# An antibody Fv against the leucine-responsive regulatory protein

The target is a leucine-responsive regulatory protein from Pseudomonadota, one of a family of bacterial transcription regulators. The site is a largely polar surface built around a helix and the loop that follows it.

Target sequence: MKRLGLDATDIRILGALQQHGPLSKSKLAEIANISATPCWARLDRLKAAGFIRGYHADIALERIADVTQVMVTVSLTHHRKADFDRFEDWVRRQDEITECVSTGGGMDYVMKTICPTLSAFQDLMQGMLNAELGVDRYMTYIATRVVKAGQPNIAKLAGSVPRDRTVRDPSEK

Starting Fv: VH: EVQLVQSGAEVKKPGSSVKVSCKASGYTFTDYWIHWVRQAPGQGLEWIGEIEVEEDRIKYNQKFKDRATLTVDKSTSTAYMELSSLRSEDTAVYYCARSAIRRGSGAFDVWGQGTLVTVSS VL: DIQMTQSPSSVSASVGDRVTITCKASQSINNRLAWYQQKPGKSPKLLIYKGSPPPSGVPSRFSDSGSGTDFTLTISSLQPEDFATYFCQQASLTPLTFGGGTKVEIK

Numbering runs sequentially along each chain, with no antibody scheme. Binder residues carry a VH or VL label, and all others belong to the target. Structures and effects on binding alike are a prediction model's estimates, presumably reasonable but not measured.

In the starting model, the Fv gathers around the target stretch from Asp89 to Glu96, while VH also reaches Arg53 and His56. Each candidate is made from the working design, the best ranked so far, and compared with it.

## CDR-H2 and the rim of the site

The first candidate carries VH R57Y, and predicted binding is essentially unchanged. VH Arg57 lies against target Arg92, bringing positive charges together. Tyrosine keeps the packing without the like charge, so that repulsion seems to cost little here. The starting Fv remains the working design.

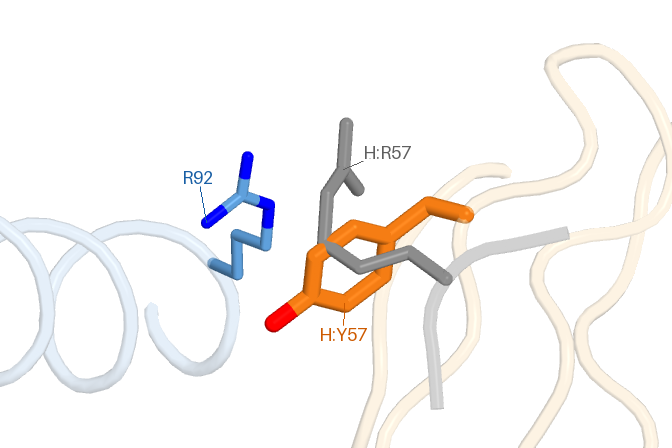
VH R57Y beside target Arg92, with the old side chain in gray, the new one in orange and target residues in blue. These views use one predicted model apiece and draw its polar contacts as dashes; some don't hold up in repeat predictions, and the text doesn't count them.

Pairing VH E54V with VL S28Q gives a better predicted binder. VH Glu54 rests on target Arg53, whereas the valine has no consistent partner, and VL Gln28 only grazes Asn130, as the serine does. Elsewhere, VL Arg32 gains a hydrogen bond to the Arg93 backbone and VH Arg102 stops packing against His56. These shifts do not clearly explain the gain or assign it to either replacement. Both are carried forward.

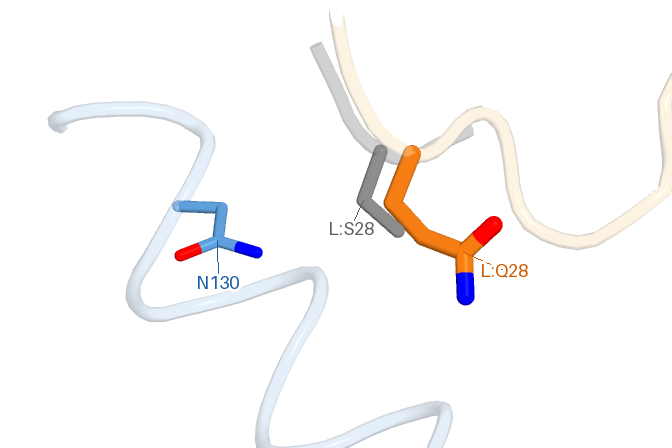
VL S28Q beside target Asn130.

## The helix face at Asp89 and Arg93

VH D31E together with VL T94R brings a large predicted loss. In the working design, VH Asp31 has no stable contact, while VL Thr94 hydrogen-bonds to target Asp89 and leans on Arg93. The candidate cannot be placed reliably, so there are no new contacts to read. A long, positive side chain next to Arg93 is a plausible cause, though it is not tested alone. Neither replacement is kept.

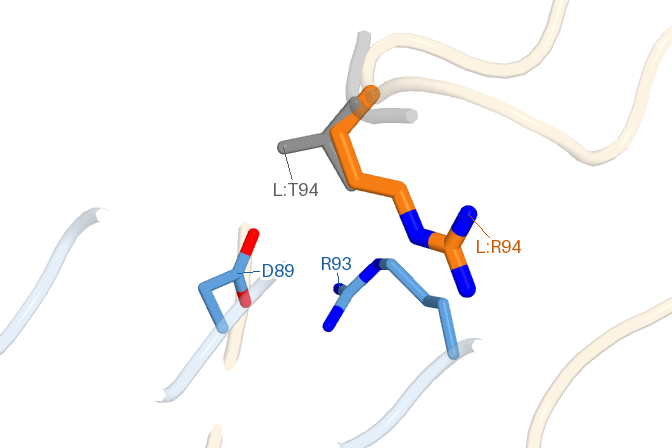
VL T94R with target Asp89 and Arg93.

With VH S105R and VL L96I, the Fv is far less likely to bind, by the model. VH Ser105 both hydrogen-bonds to and packs against target Arg93, which VL Leu96 only brushes. After the replacements, no dependable arrangement of the complex emerges. Arginine could crowd and repel Arg93, but a contribution from the isoleucine cannot be excluded. The working design stands.

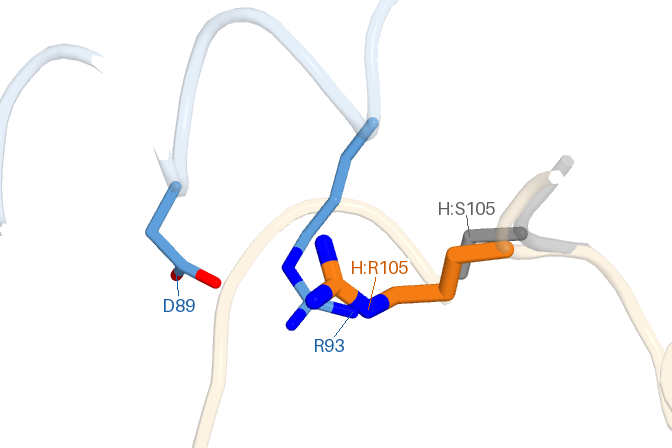
VH S105R laid onto the earlier design's pose, with target Asp89 and Arg93.

Combining VH R57Y with VL S92N yields a predicted gain. The tyrosine again rests on target Arg92 without a like charge. Where VL Ser92 bonds to Gln94 through its backbone, the asparagine hydrogen-bonds to Trp90 as well as Gln94. VH also closes around Arg53, with VH Thr30 bonding to its backbone, VH Val54 packing against it and VH Glu55 forming a salt bridge, while VL Thr94 loses its packing with Arg93.

The earlier neutral result for VH R57Y hints that the asparagine matters, but the background has changed and the two may cooperate. Both enter the working design.

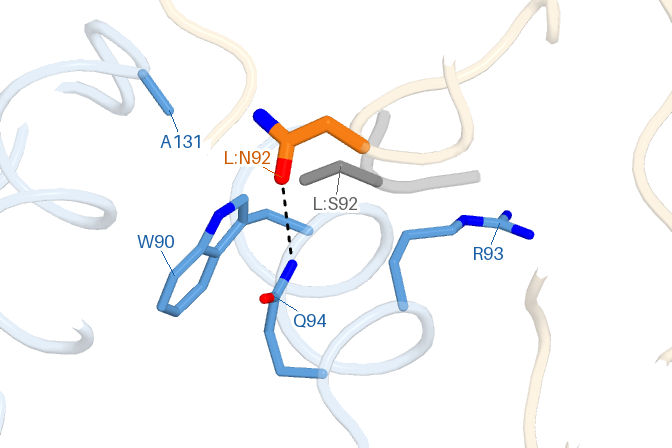
VL S92N with target Trp90, Arg93, Gln94 and Ala131.

## From Arg92 into the acidic loop

VH G104T, on its own, makes a much better predicted binder. The glycine in CDR-H3 makes only glancing contact with target Arg92, whereas threonine fits against Arg93, Gln94 and Asp95, where the helix runs into the loop. VH Ile101 picks up packing with Asp95, although VH Ser105 gives up its packing with Arg93 and VL Asn92 its bond to Gln94. A small branched side chain probably fills space that glycine leaves empty, and may also stiffen CDR-H3. The threonine is carried forward.

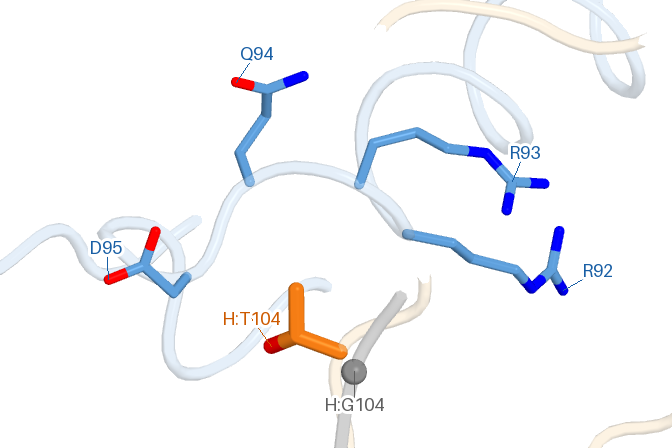
VH G104T with target Arg92, Arg93, Gln94 and Asp95.

The candidate bearing VH E50Y and VH Y57W is a much poorer predicted binder. VH Glu50, though close to the like charge of target Asp89, forms a salt bridge with Arg93, and VH Tyr57 lies against Arg92. With both replaced, the position of the Fv becomes uncertain. Losing the salt bridge, adding bulk at either position, or both could be responsible. The pair is dropped.

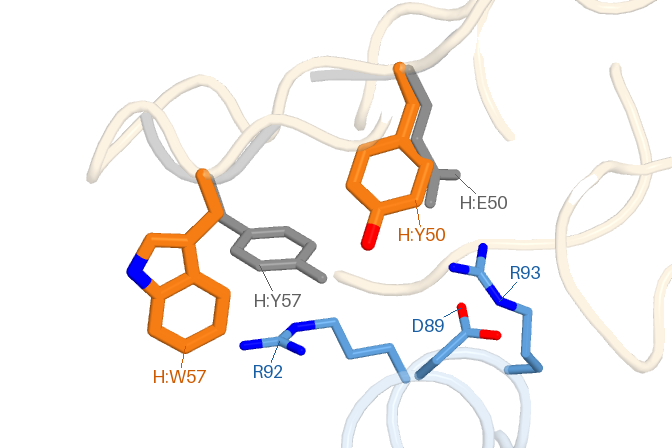
VH E50Y and VH Y57W laid onto the earlier design's pose, with target Asp89, Arg92 and Arg93.

VL R32Y leads to a predicted loss. VL Arg32 hydrogen-bonds to target Gln94 and makes a salt bridge with Glu96. Tyrosine hydrogen-bonds to both and adds packing against Gln94, but carries no charge. The likely lesson is that this acidic loop is better served by a positive partner than by a neutral one, even one that fits well. Arginine stays.

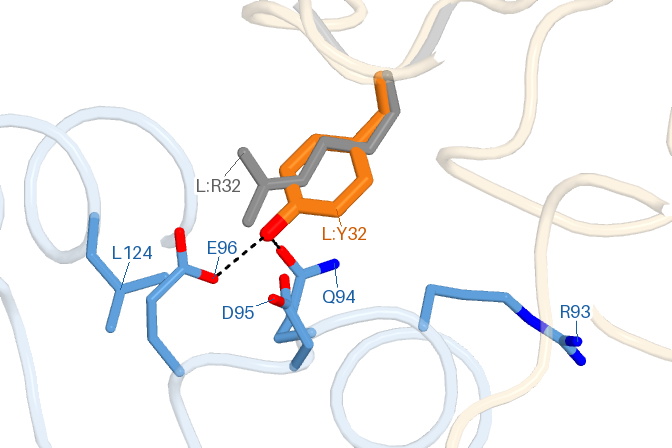
VL R32Y with the target stretch from Arg93 to Glu96, and Leu124.

With VH Y57D, the model finds the Fv far less likely to bind. The tyrosine's packing against target Arg92 gives way to a salt bridge, and VH Arg102 loses its hydrogen bond to His56. Charge pairing looks attractive on paper, yet arginine and tyrosine rank alike at this position, and both pack against Arg92. That suggests the position needs contact surface, which the short aspartate lacks. Tyrosine is retained.

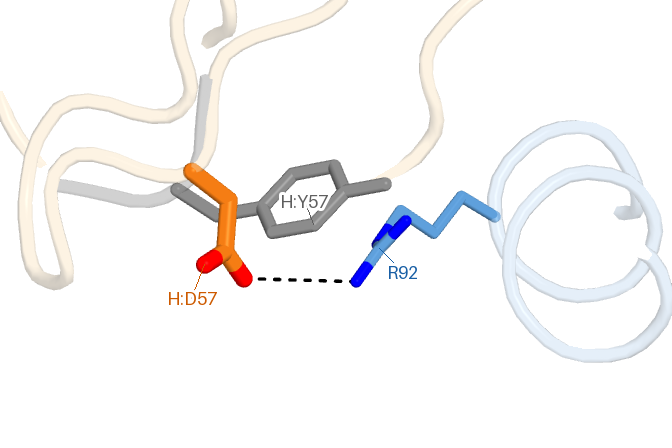
VH Y57D beside target Arg92.

Making VH W33Y and VH T104G together gives a poorer predicted binder. VH Trp33 packs against target Arg92, which the smaller tyrosine hardly reaches, and glycine exchanges the threonine's packing for a backbone hydrogen bond to Asp95. VH Ser105 loses its bonds to Arg92 and Arg93, and VH Ile101 comes away from Asp95. A new salt bridge from VH Glu52 to Arg92 and a bond from VL Asn92 to Gln94 evidently do not compensate.

Given the earlier result for VH G104T, the glycine probably contributes, but the share due to VH W33Y is unknown. Neither is adopted.

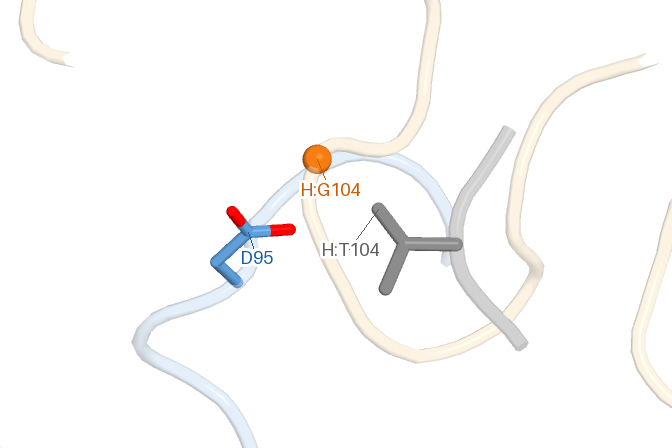
VH T104G beside target Asp95, with the old binder laid onto the new pose.

## The flanks at Asn130 and His56

VL Q28N leaves predicted binding about where it is. In the working design VL Gln28 now packs against target Asn130, and the shorter asparagine does the same. This edge of the site appears indifferent to the length of the amide side chain, and glutamine remains.

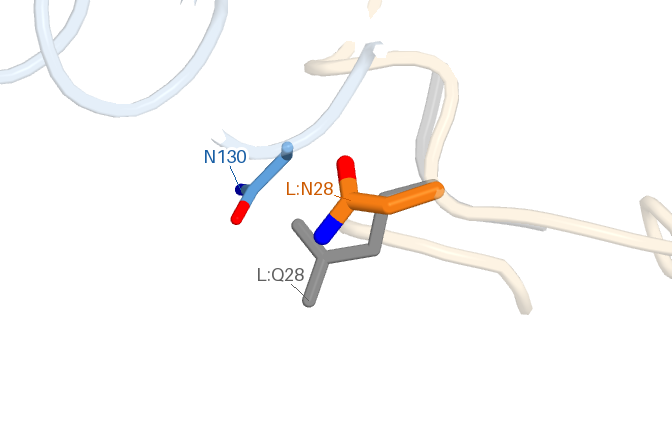
VL Q28N beside target Asn130.

The candidate with VH D31T is about as likely to bind as the working design, by the model. VH Asp31 by now hydrogen-bonds to target His56 and rests against it, while threonine merely skims Arg53. VH Arg102 also loses its bond and packing with His56. Since all this goes at no evident cost, His56 is probably a minor part of the interface. The aspartate is kept.

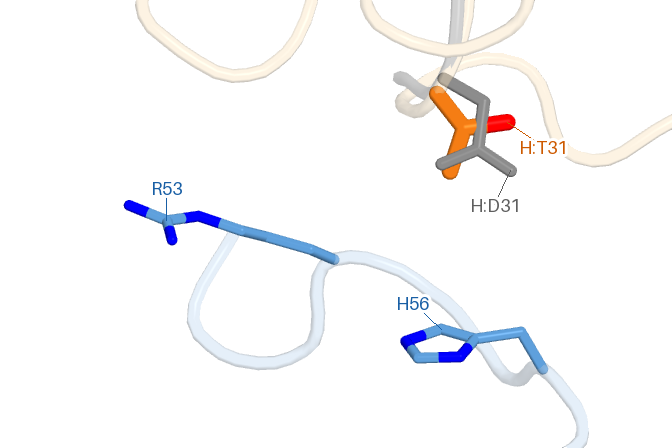
VH D31T with target Arg53 and His56.

## The CDR3 loops against the helix

VH S105Y combined with VL T94Y produces a large predicted loss. VH Ser105 makes a backbone-to-backbone hydrogen bond with target Arg92 and also bonds to Arg93. VL Thr94 holds Asp89 through backbone and side-chain hydrogen bonds as well as packing. With tyrosines in their place, the model settles on no trustworthy complex. Rings may be too large for such close quarters, although the pair does not show which position objects. Both are set aside.

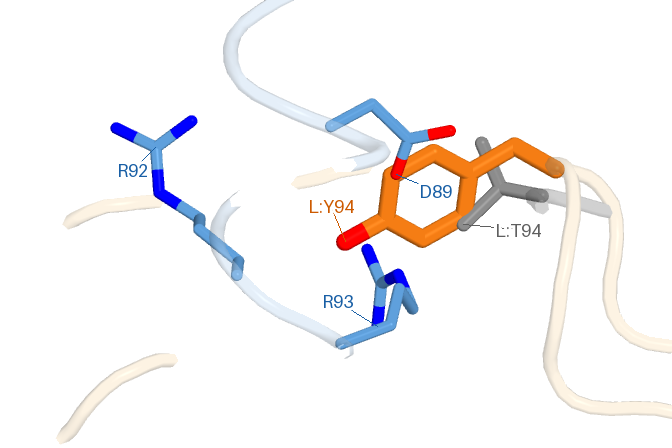
VL T94Y laid onto the earlier design's pose, with target Asp89, Arg92 and Arg93.

VH S105W alone makes a far poorer predicted binder. Serine sits close enough to bond with target Arg92 and Arg93, and with tryptophan there the Fv has no reliable placement. Here the effect belongs to one position. Lack of room is the simplest inference, and it also fits the candidates that carry arginine or tyrosine there. Serine stays in the working design.

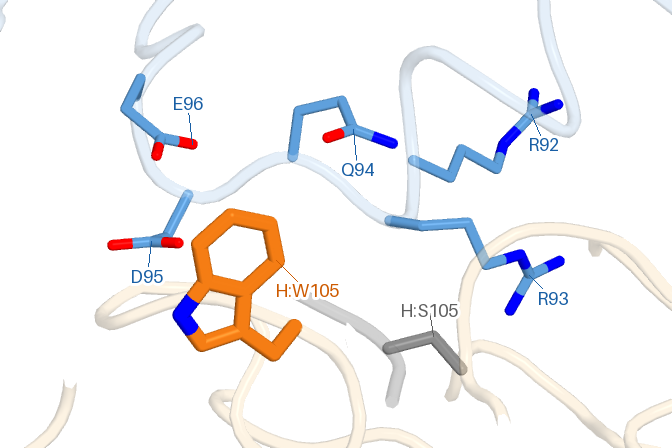
VH S105W laid onto the earlier design's pose, with the target stretch from Arg92 to Glu96.

## The VL edge near Gly127 and Trp90

VL N30G makes the Fv more likely to bind, by the model. The asparagine lies against target Gly127, whereas glycine makes no lasting contact. Elsewhere, VH Glu50 no longer sits close to the like charge of Asp89. Removing the side chain may let CDR-L1 relax or the Fv seat itself a little differently, but the local contacts do not explain the gain. The glycine is carried forward.

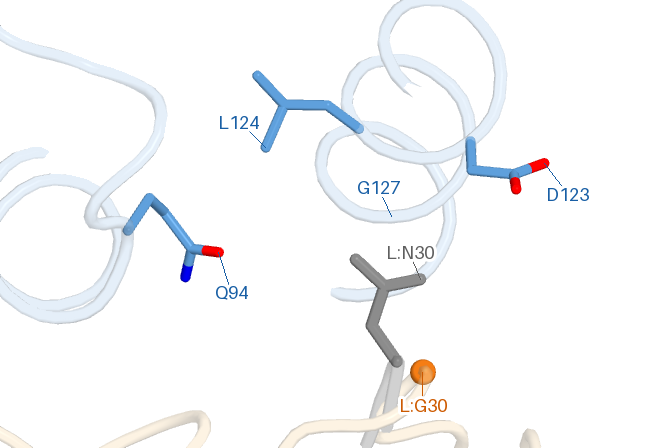
VL N30G with target Gln94, Asp123, Leu124 and Gly127.

VL L93Y results in a predicted loss. Leucine packs against target Trp90, while tyrosine lies against Ala131 and Leu133 instead. The indole of Trp90 offers a broad nonpolar face in a mostly polar site, and the new contacts apparently do not make up for leaving it. Leucine is retained.

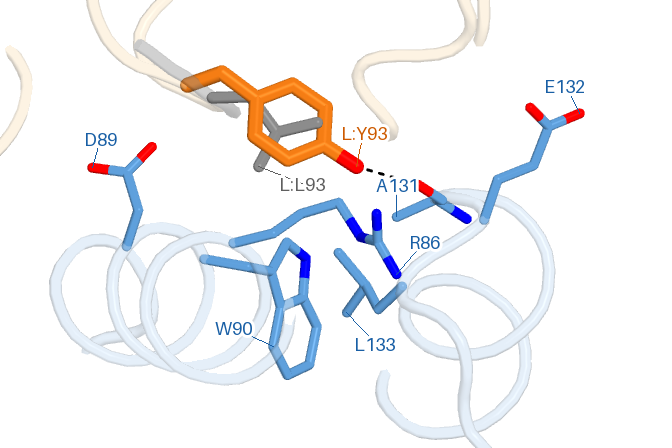
VL L93Y with nearby target residues, including Trp90, Ala131 and Leu133.

## The interface as a whole

The best-ranked design is the candidate that introduces VL N30G. It differs from the start by VH E54V, R57Y and G104T and by VL S28Q, N30G and S92N. It is a far better predicted binder than the starting Fv, and its interface is modelled with confidence.

Its sequence: VH: EVQLVQSGAEVKKPGSSVKVSCKASGYTFTDYWIHWVRQAPGQGLEWIGEIEVVEDYIKYNQKFKDRATLTVDKSTSTAYMELSSLRSEDTAVYYCARSAIRRTSGAFDVWGQGTLVTVSS VL: DIQMTQSPSSVSASVGDRVTITCKASQQIGNRLAWYQQKPGKSPKLLIYKGSPPPSGVPSRFSDSGSGTDFTLTISSLQPEDFATYFCQQANLTPLTFGGGTKVEIK

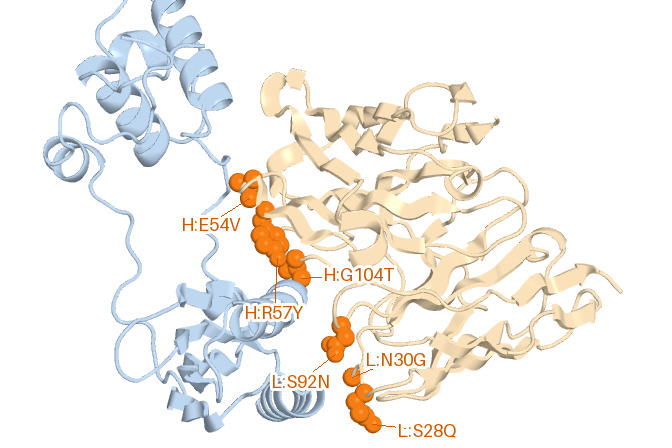
The whole final complex, with the target in pale blue, the binder in pale orange and the side chains that differ from the start as orange spheres.

The predictions favor a binder that fits closely along target Asp89 to Glu96. At the centre they favor small polar side chains: threonine at VH 104 to pack where the helix ends, serine at VH 105 to bond with Arg92 and Arg93, and probably threonine at VL 94 against Asp89. Around these they favor packing surfaces, with VH Tyr57 and probably VH Trp33 against Arg92, and VL Leu93 against Trp90. The acidic loop is met by positive charge from VL Arg32 and VL Lys50, and Arg93 by VH Glu50, although of these only VL Arg32 is tested alone.

The flanks look more tolerant, accepting either amide at VL 28 and aspartate or threonine at VH 31, while glycine is preferred to asparagine at VL 30. The predictions argue against bulk at VH 105 and, less certainly, at VL 94 and VH 50. They also argue against giving up the charge at VL 32, leaving Trp90 for its neighbours, or trading the packing at VH 57 for a salt bridge from a short acidic side chain.